# Editing an antibody Fv against a bacterial toxin

The starting antibody covered a mixed surface on its target, the toxin component of a bacterial toxin-antitoxin system. There, the end of a helix ran into a loop with exposed backbone and hydrophobic side chains, next to strands bearing both acidic and basic residues.

Target sequence: MEIHWSDEKNDLLKQKFGFGFERIVIALSEGMLLDDRRHVNIERYAHQRQLVVEIEGYAFIVPYVETERGVFLKTFFPSRKAVRSREQEQTWQ

Starting Fv: VH: EVQLLESGGGLVQPGGSLRLSCAASGFTLSDYYMNWVRQAPGKGLEWVSSIDFDDGSTYYADSLKGRFTISRDNSKNTLYLQMNSLRAEDTAVYYCARLEYIAFDIWGQGTLVTVSS VL: QSVLTQPPSASGTPGQRVTISCTGTSSNTGIFNYISWYQQLPGTAPKLLIYGNKRRPSGVPNRFSGSKSGTSASLAISGLRSEDFADYYCGTRDSSSDSYVFGGGTRLEIK

In silico complex, binder last:
């Protein structure tokens, strides 16, 4: 199973966030997936799904589509939900 | 302290209805996928239903056939399971559970539902 | 429908290491087929032991470890103690139906 993305989009994301899809792949390999769900706007984006991935205590939403060879990551953007609060409360080991 | 406390279980006749509640404390319930998981006496765990933190989308095990409805009241920080058309096979301890990292990280103590004539 | 298969029982003596298997089907596949493990002591609610195939929540001793290869996952318990007598369940998300599945459970006896 392969993970792909647009190199042009990745460059824009690196400029905006300081990291690109490579960091998403690392987080996935580390088991930091919070959710894998259907897109919230099913009528407009019925074929799209969303990953919710934790990076350094923050959640990021990663829209994607399935392909014959794997998945294509479309973009990512932050979510400020509970992951930050939980990380702050769990400061041991 | 993070806790989940279920209530509303009891004895009900086949065909009857029952509403379970799950009060959450120490966290905001609407920030997480919240779930019901049941366990029939002497049997394993069976996922029942989820409600999405984002838009409130709901999901159900196929075995329920539209008989159960998950909901939440954010002002009370409480999750609900409305169970209708109950059958003997629904007899189980019902757990409220929080999902994070694709895993149920917080569980309540459970509430027993017994469906019997 | 996704199926997770566990042996119905396992046993060991204090101080030993045991493993409990959890085997999925190809319908459990996808790049996001993460396995979690739960301990259920007699008369209590389940407790999360392992998430993300191998990660331990805060407070879970390091003698519990998880691994996954392909459609097979394992929970290893080293240094068995009498308090480890419990039922152990694996679980995973079924992304195709947006549902969750558990294995049938493994009863661990300490002899």
């Amino acid at each position: 199973m392969e993970i792909h993305w647009s190199d042009e989009k990745n460059d824009l994301l690196k400029q905006k966030f300081g990291f690109g899809f490579e960091r998403i792949v690392i987080a996935l390999s580390e088991g930091m997936l919070l959710d894998d769900r259907r897109h919230v706007n099913i009528e407009r984006y019925a074929h799209q799904r969303q990953l919710v991935v934790e990076i350094e205590g923050y959640a990021f939403i990663v829209p994607y589509v399935e392909t014959e060879r794997g998945v294509f990551l479309k973009t990512f953007f932050p979510s400020r939900k509970a992951v930050r609060s939980r990380e702050q409360e769990q400061t041991w080991q | 302290e993070v806790q989940l406390l279920e209530s509303g279980g009891g004895l009900v006749q086949p065909g009857g209805s029952l509403r379970l509640s799950c009060a959450a404390s120490g966290f905001t319930l609407s920030d997480y996928y919240m779930n019901w998981v049941r366990q029939a006496p002497g049997k394993g765990l069976e996922w029942v239903s989820s409600i999405d933190f984002d838009d409130g989308s709901t999901y159900y095990a196929d075995s329920l056939k539209g008989r159960f409805t998950i909901s939440r009241d954010n002002s009370k920080n409480t999750l609900y399971l409305q169970m209708n058309s109950l059958r003997a096979e629904d007899t189980a301890v019902y757990y409220c559970a929080r999902l994070e990292y694709i895993a149920f990280d917080i569980w309540g103590q459970g509430t027993l539902v017994t469906v019997s004539s | 429908q996704s199926v997770l298969t566990q042996p119905p029982s396992a046993s060991g003596t204090p101080g030993q290491r045991v493993t409990i298997s959890c085997t999925g089907t190809s319908s459990n596949t996808g790049i996001f087929n993460y396995i979690s493990w739960y301990q259920q002591l007699p008369g209590t609610a389940p407790k999360l032991l392992i998430y993300g195939n191998k990660r331990r929540p805060s407070g879970v001793p390091n003698r519990f470890s998880g691994s996954k290869s392909g459609t097979s996952a394992s929970l290893a318990i080293s240094g068995l103690r009498s308090e480890d007598f419990a039922d152990y369940y694996c679980g995973t998300r079924d992304s195709s139906s947006d549902s969750y599945v558990f294995g049938g459970g493994t009863r661990l006896e300490i002899k």

All structures and outcomes here were computed rather than measured, with effects on binding inferred from the modelled interfaces. Numbering is sequential along each chain. Binder residues are marked VH or VL, and unmarked residues belong to the target. The parent is the best design at each step.

## 1. VH F53->Q and VH Y101->R

VH F53 rested against K81, while VH Y101 lay on M32, L34 and E54 and hydrogen-bonded to E54. Predicted affinity increased greatly, and this design became the parent.

VH R101 kept the L34 contact and formed a salt bridge with E54, whereas VH Q53 only grazed D35 and R37. The pose shifted, bringing VL I31 onto L28 and giving VL Y34 hydrogen bonds to the M32 and L33 backbone. The new charge pair probably helped, though its share could not be separated.

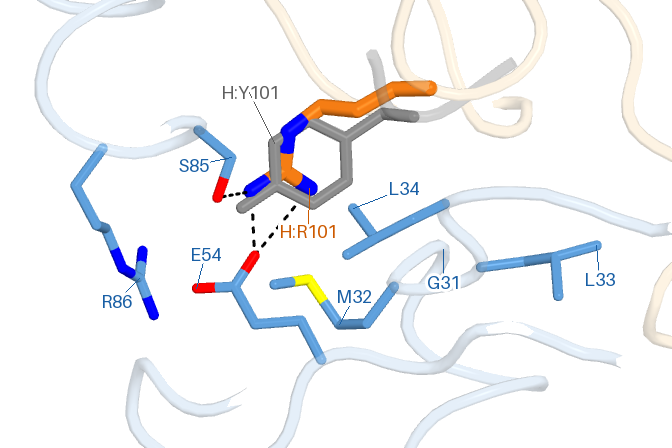
VH Y101->R near M32, L34 and E54, with the old side chain gray, the new one orange and target residues blue. Each close-up shows one of several predicted models, with close polar atoms joined by dashes; the text goes by what most predictions agree on, which may be fewer bonds.

## 2. VH Y33->D and VH L99->Q

VH Y33 leaned on D35, and VH L99 had no consistent target contact. The design came out behind in the prediction.

VH D33 put a carboxylate beside D35, which VH D54 now also approached, so repulsion was a likely cause. VH Q99 remained out of contact. Elsewhere, VH E100 gained a salt bridge to R84, and VL S95 lost its hydrogen bond to D36.

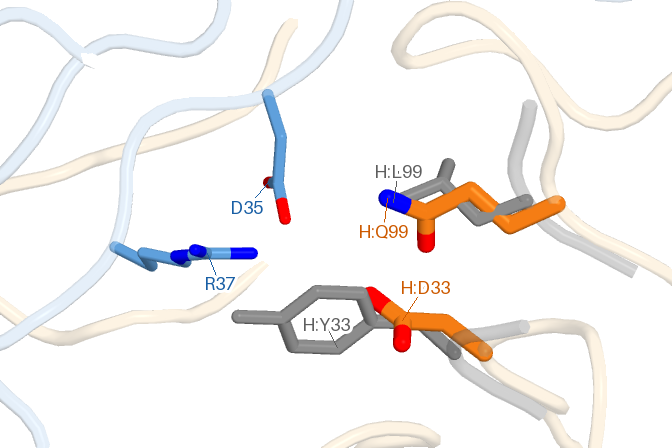
VH Y33->D and VH L99->Q, shown with D35 and R37.

## 3. VL S58->W and VL R93->K

VL S58 brushed E89. VL R93 formed a salt bridge with D35 and a hydrogen bond to the D36 backbone, close to the similarly charged R49. Predicted binding was essentially unchanged, and the parent stayed.

VL W58 settled against W92, while VL K93 kept the backbone bond but lost the bridge. A gain and a loss may have cancelled, or both may have mattered little.

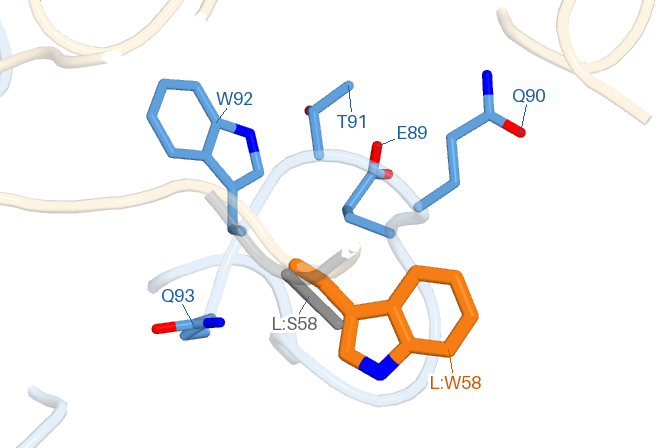
VL S58->W beside E89, T91 and W92.

## 4. VH R101->L

VH R101 touched L34 and paired with E54. With this edit alone, predicted affinity was far lower.

The complex could not be modelled with confidence, leaving the new contacts unknown. Leucine offers a hydrophobic surface but cannot pair with a carboxylate, which suggested that the E54 interaction was central.

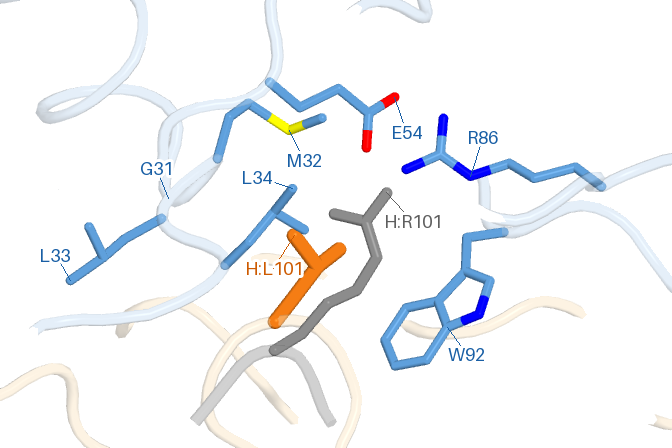
VH R101->L with M32, L34 and E54.

## 5. VH E100->D and VH I102->V

VH E100 scarcely reached S85, while VH I102 covered L33, L34 and D35. Predicted affinity decreased.

Each side chain lost one carbon. VH D100 had no stable partner, and VH V102 retained only L33. Poorer coverage of the hydrophobic patch was a plausible cause, although neither edit was tested alone.

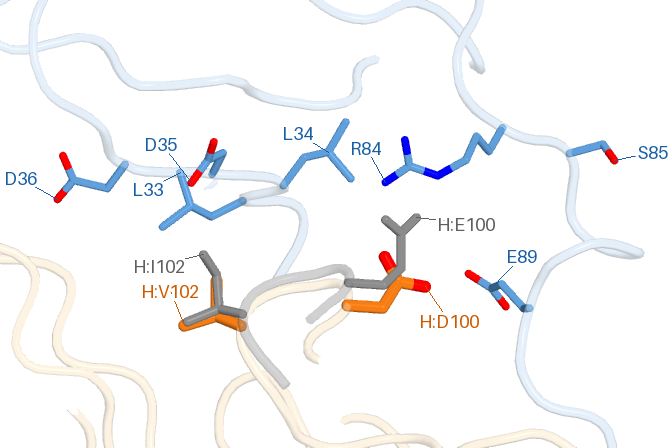
VH I102->V and VH E100->D with L33, L34, D35 and S85.

## 6. VL F32->H and VL S95->A

VL F32 sat among M1, L28, L51 and V71. VL S95 hydrogen-bonded to D36 and, through its backbone, to R49. Predicted binding was reduced.

VH and VL remained on the target, but VL H32 now contacted L33 and hydrogen-bonded to D36, while VL I31 picked up V71. VL A95 kept the R49 bond and lost the one to D36. The hydrophobic cluster probably suited a polar ring poorly, though the missing hydroxyl could also have contributed.

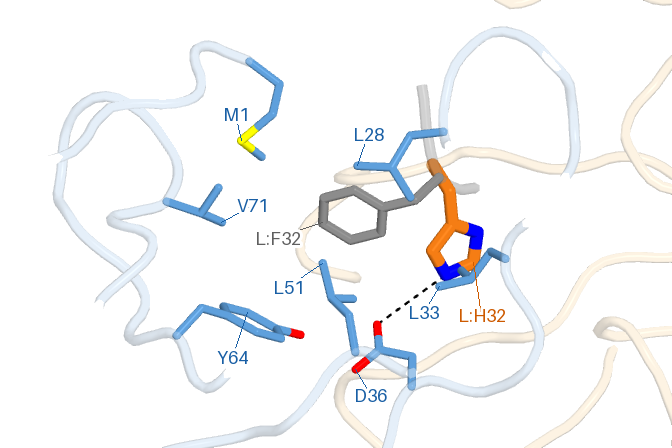
VL F32->H among L28, L33, D36 and L51.

## 7. VH R98->Y and VL Y34->I

VH R98 made no lasting target contact. VL Y34 lay over G31 and L33 and hydrogen-bonded to the backbone of L28, M32 and L33. This pair fell far behind in the prediction.

No reliable pose emerged. An isoleucine side chain cannot supply those hydrogen bonds, a likely cost, but the VH edit might also have disturbed the base of CDR-H3.

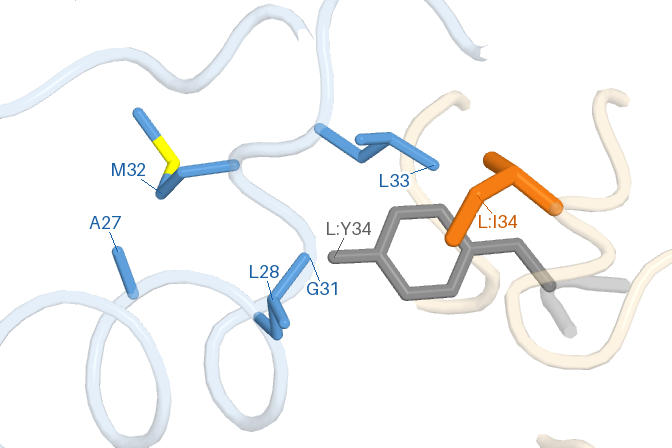
VL Y34->I beside L28, G31, M32 and L33.

## 8. VL F32->L and VL K54->I

VL F32 contacted M1, L28, L51 and V71, and VL K54 lay against E30. Predicted binding improved, and both edits were carried forward.

VL L32 kept L28 and L51, while VL I54 just skimmed S29 and E30. Unlike histidine, leucine preserved the nonpolar character at VL position 32 and may have fitted more easily. The contacts alone did not explain the gain.

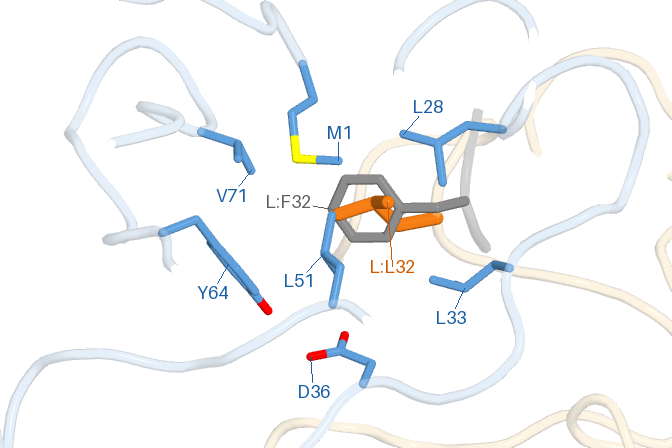
VL F32->L among M1, L28, L51 and V71.

## 9. VH D31->Q and VL R93->H

In the new parent, VH D31 formed a salt bridge with R84, and VL R93 bonded to the D36 backbone near R49. Predicted affinity was lower after these edits.

VH Q31 made only a backbone hydrogen bond to R84, and VL H93 hardly reached D36 or R49. Both positions gave up a charged side chain and its interaction, so either could have been responsible.

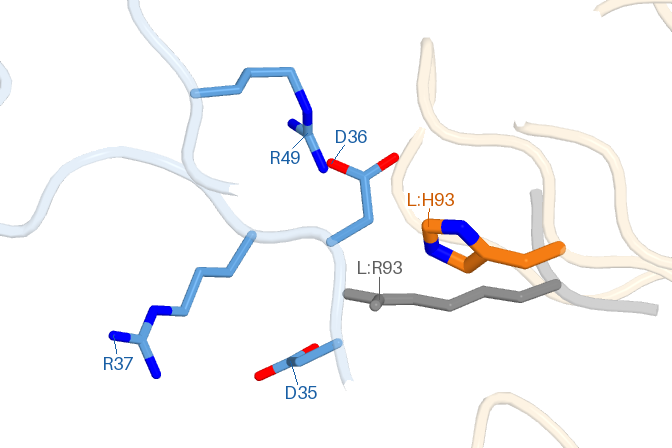
VL R93->H near D35, D36 and R49.

## 10. VL Y34->L and VL R56->Y

VL Y34 held the backbone of L28, M32 and L33, whereas VL R56 had no regular partner. Predicted affinity decreased sharply.

VL L34 still covered G31 and L33, but without the hydrogen bonds. VL Y56 found no contact, and VL R55 came off G31. Hydrophobic packing apparently could not replace the tyrosine hydroxyl, although the second edit may have added to the loss.

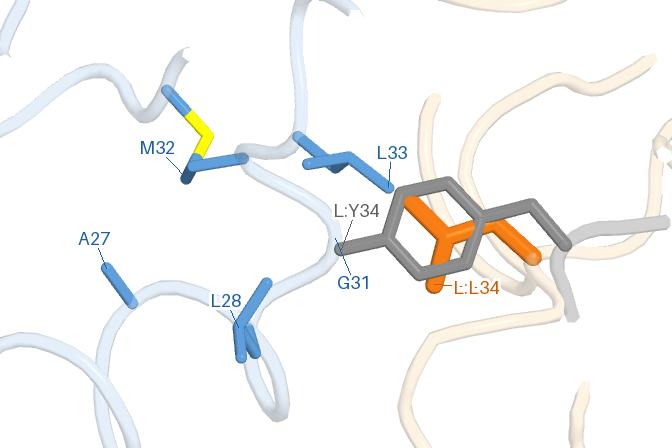
VL Y34->L with L28, G31, M32 and L33.

## 11. VL Y34->L and VL G52->T

VL Y34 made the same backbone bonds, and VL G52 lightly touched G31. The design came out behind the parent in the prediction.

VL L34 contacted only L33, while VL T52 bonded to the G31 backbone. In a shifted pose, VH Q53 bonded to D35, and VH D55 and VH S57 engaged R38. Meanwhile, VL I31 lost L28 and VL D98 lost its R38 bridge. The new bonds seemingly fell short of replacing the old ones.

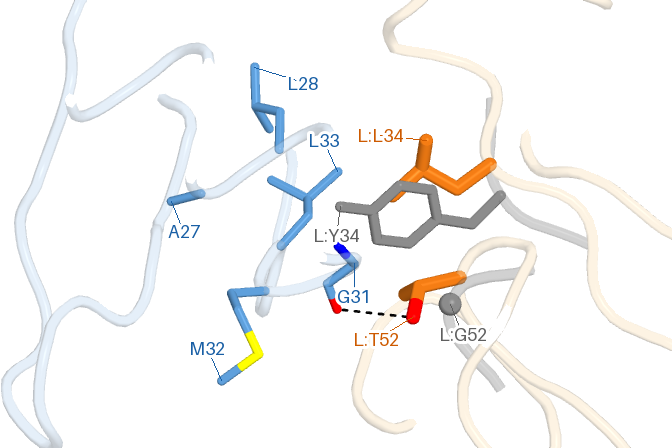
VL Y34->L and VL G52->T around G31 and L33.

## 12. VH I102->L

VH I102 rested on L33, L34 and D35. Predicted affinity was higher with leucine, and this design became the parent.

VH L102 kept L33 and L34 but left D35, and VH D54 lost a salt bridge to K81. No added contact explained the gain. Together with the valine result, it suggested that reaching both target leucines mattered and that branching farther from the backbone fitted better.

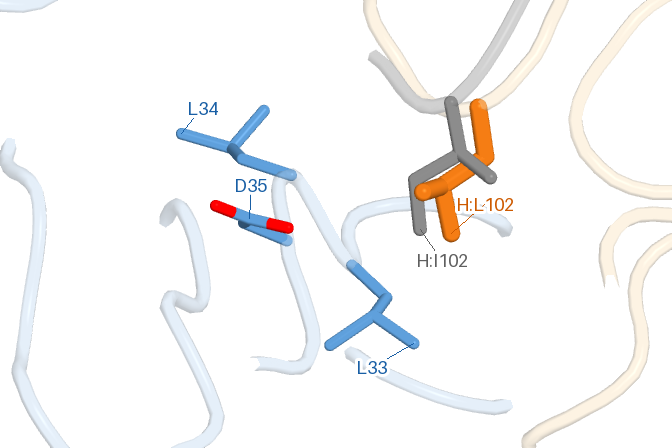
VH I102->L against L33, L34 and D35.

## 13. VH F27->Y and VL S95->N

VH F27 had no persistent target contact. VL S95 touched D36 and bonded through its backbone to R49. Predicted affinity stayed about level, so the parent was retained.

VH Y27 remained uninvolved, and VL N95 added a hydrogen bond to D36. Such a bond may do little more than repay the cost of displacing water.

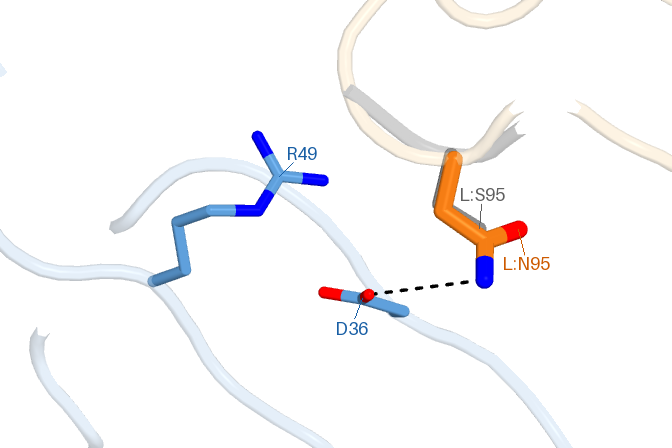
VL S95->N with D36 and R49.

## 14. VH E100->R and VL I54->A

VH E100 grazed R84, and VL I54 leaned on E30. Predicted binding was greatly reduced.

VH R100 formed a salt bridge with E87, while VL A54 lost contact with the target. The lost packing, or a new positive charge beside VH R101, may have outweighed the bridge. The contacts did not clearly account for so large a drop.

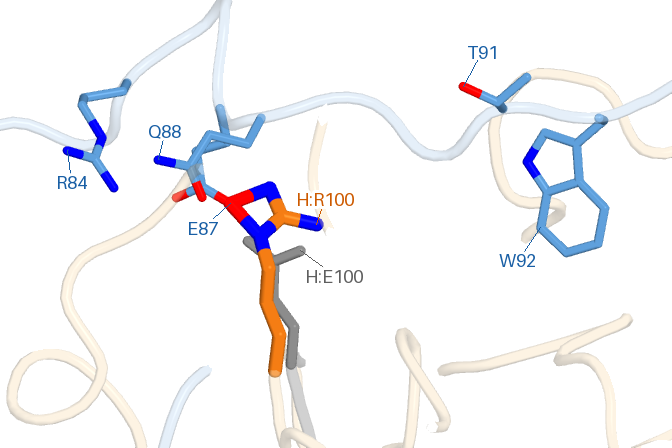
VH E100->R near R84 and E87.

## 15. VL S95->M and VL D98->T

VL S95 contacted D36 and R49, and VL D98 was at the edge of R38. Predicted affinity decreased.

VL M95 preserved the serine's contacts, but VL T98 no longer reached the target. VL I54 left E30, and VH D54 regained its K81 bridge. Removing a negative charge near R38 or placing a bulky nonpolar group beside D36 could have been the cost.

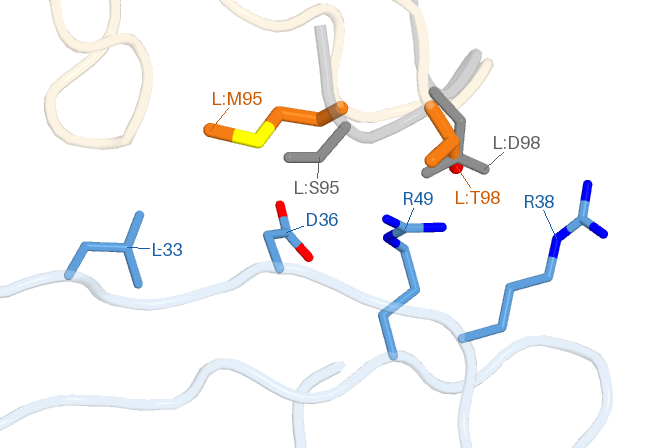
VL S95->M and VL D98->T with D36, R38 and R49.

## 16. VL R56->P and VL R93->Y

VL R56 brushed W92, and VL R93 formed a salt bridge with D35. The prediction put this design far behind.

VL Y93 lost the bridge and only skimmed D36, VL P56 made no contact, and VL I54 slipped off E30. As with histidine, removing the positive charge beside the acidic strand probably hurt. Proline may also have distorted CDR-L2.

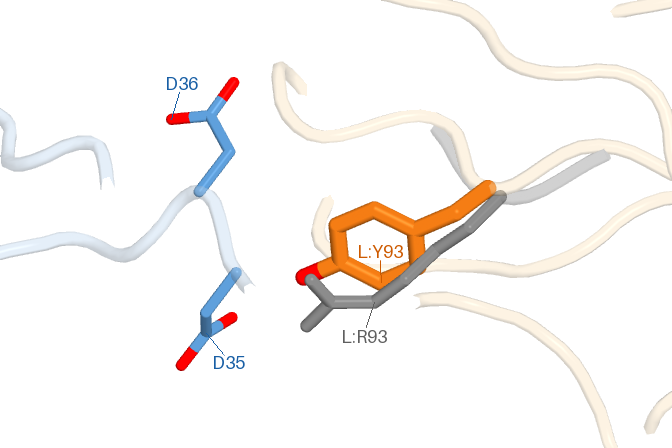
VL R93->Y beside D35 and D36.

## What this target wanted from a binder

Design 12 was the best overall, carrying VH F53->Q, VH Y101->R, VH I102->L, VL F32->L and VL K54->I. Its predicted affinity was far higher than that of the starting Fv, and its interface was modelled with moderate confidence.

Final Fv: VH: EVQLLESGGGLVQPGGSLRLSCAASGFTLSDYYMNWVRQAPGKGLEWVSSIDQDDGSTYYADSLKGRFTISRDNSKNTLYLQMNSLRAEDTAVYYCARLERLAFDIWGQGTLVTVSS VL: QSVLTQPPSASGTPGQRVTISCTGTSSNTGILNYISWYQQLPGTAPKLLIYGNIRRPSGVPNRFSGSKSGTSASLAISGLRSEDFADYYCGTRDSSSDSYVFGGGTRLEIK

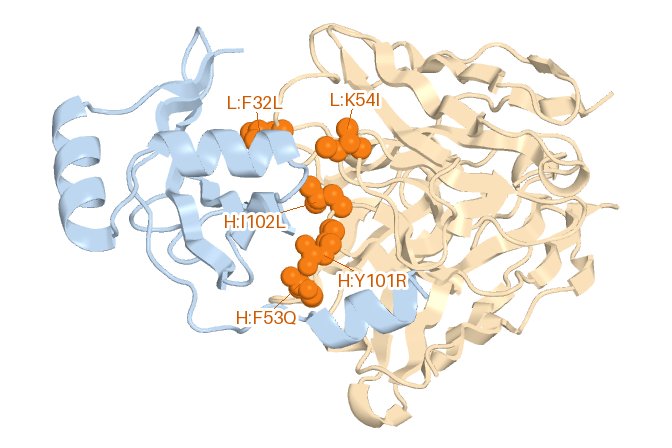
The final complex, with the target pale blue, the binder pale orange and side chains that differ from the start as orange spheres.

The predictions favored a hydrophobic center flanked by matched charges. The clearest evidence, from single edits, supported arginine at VH 101 to pair with E54 and leucine at VH 102 to cover L33 and L34.

Paired edits pointed less directly to tyrosine at VL 34 for bonding to the exposed backbone, a nonpolar residue such as leucine at VL 32 against L28 and L51, and a positive side chain at VL 93 near D35 and D36. Around the rim of the final model, VH D31 paired with R84 and VH D55 with R38.

The predictions went against designs that placed an acid beside D35, shortened VH 102, put a polar ring at VL 32, or made VH 101 or VL 34 purely aliphatic. Extra contacts at the rim did not reliably raise predicted affinity.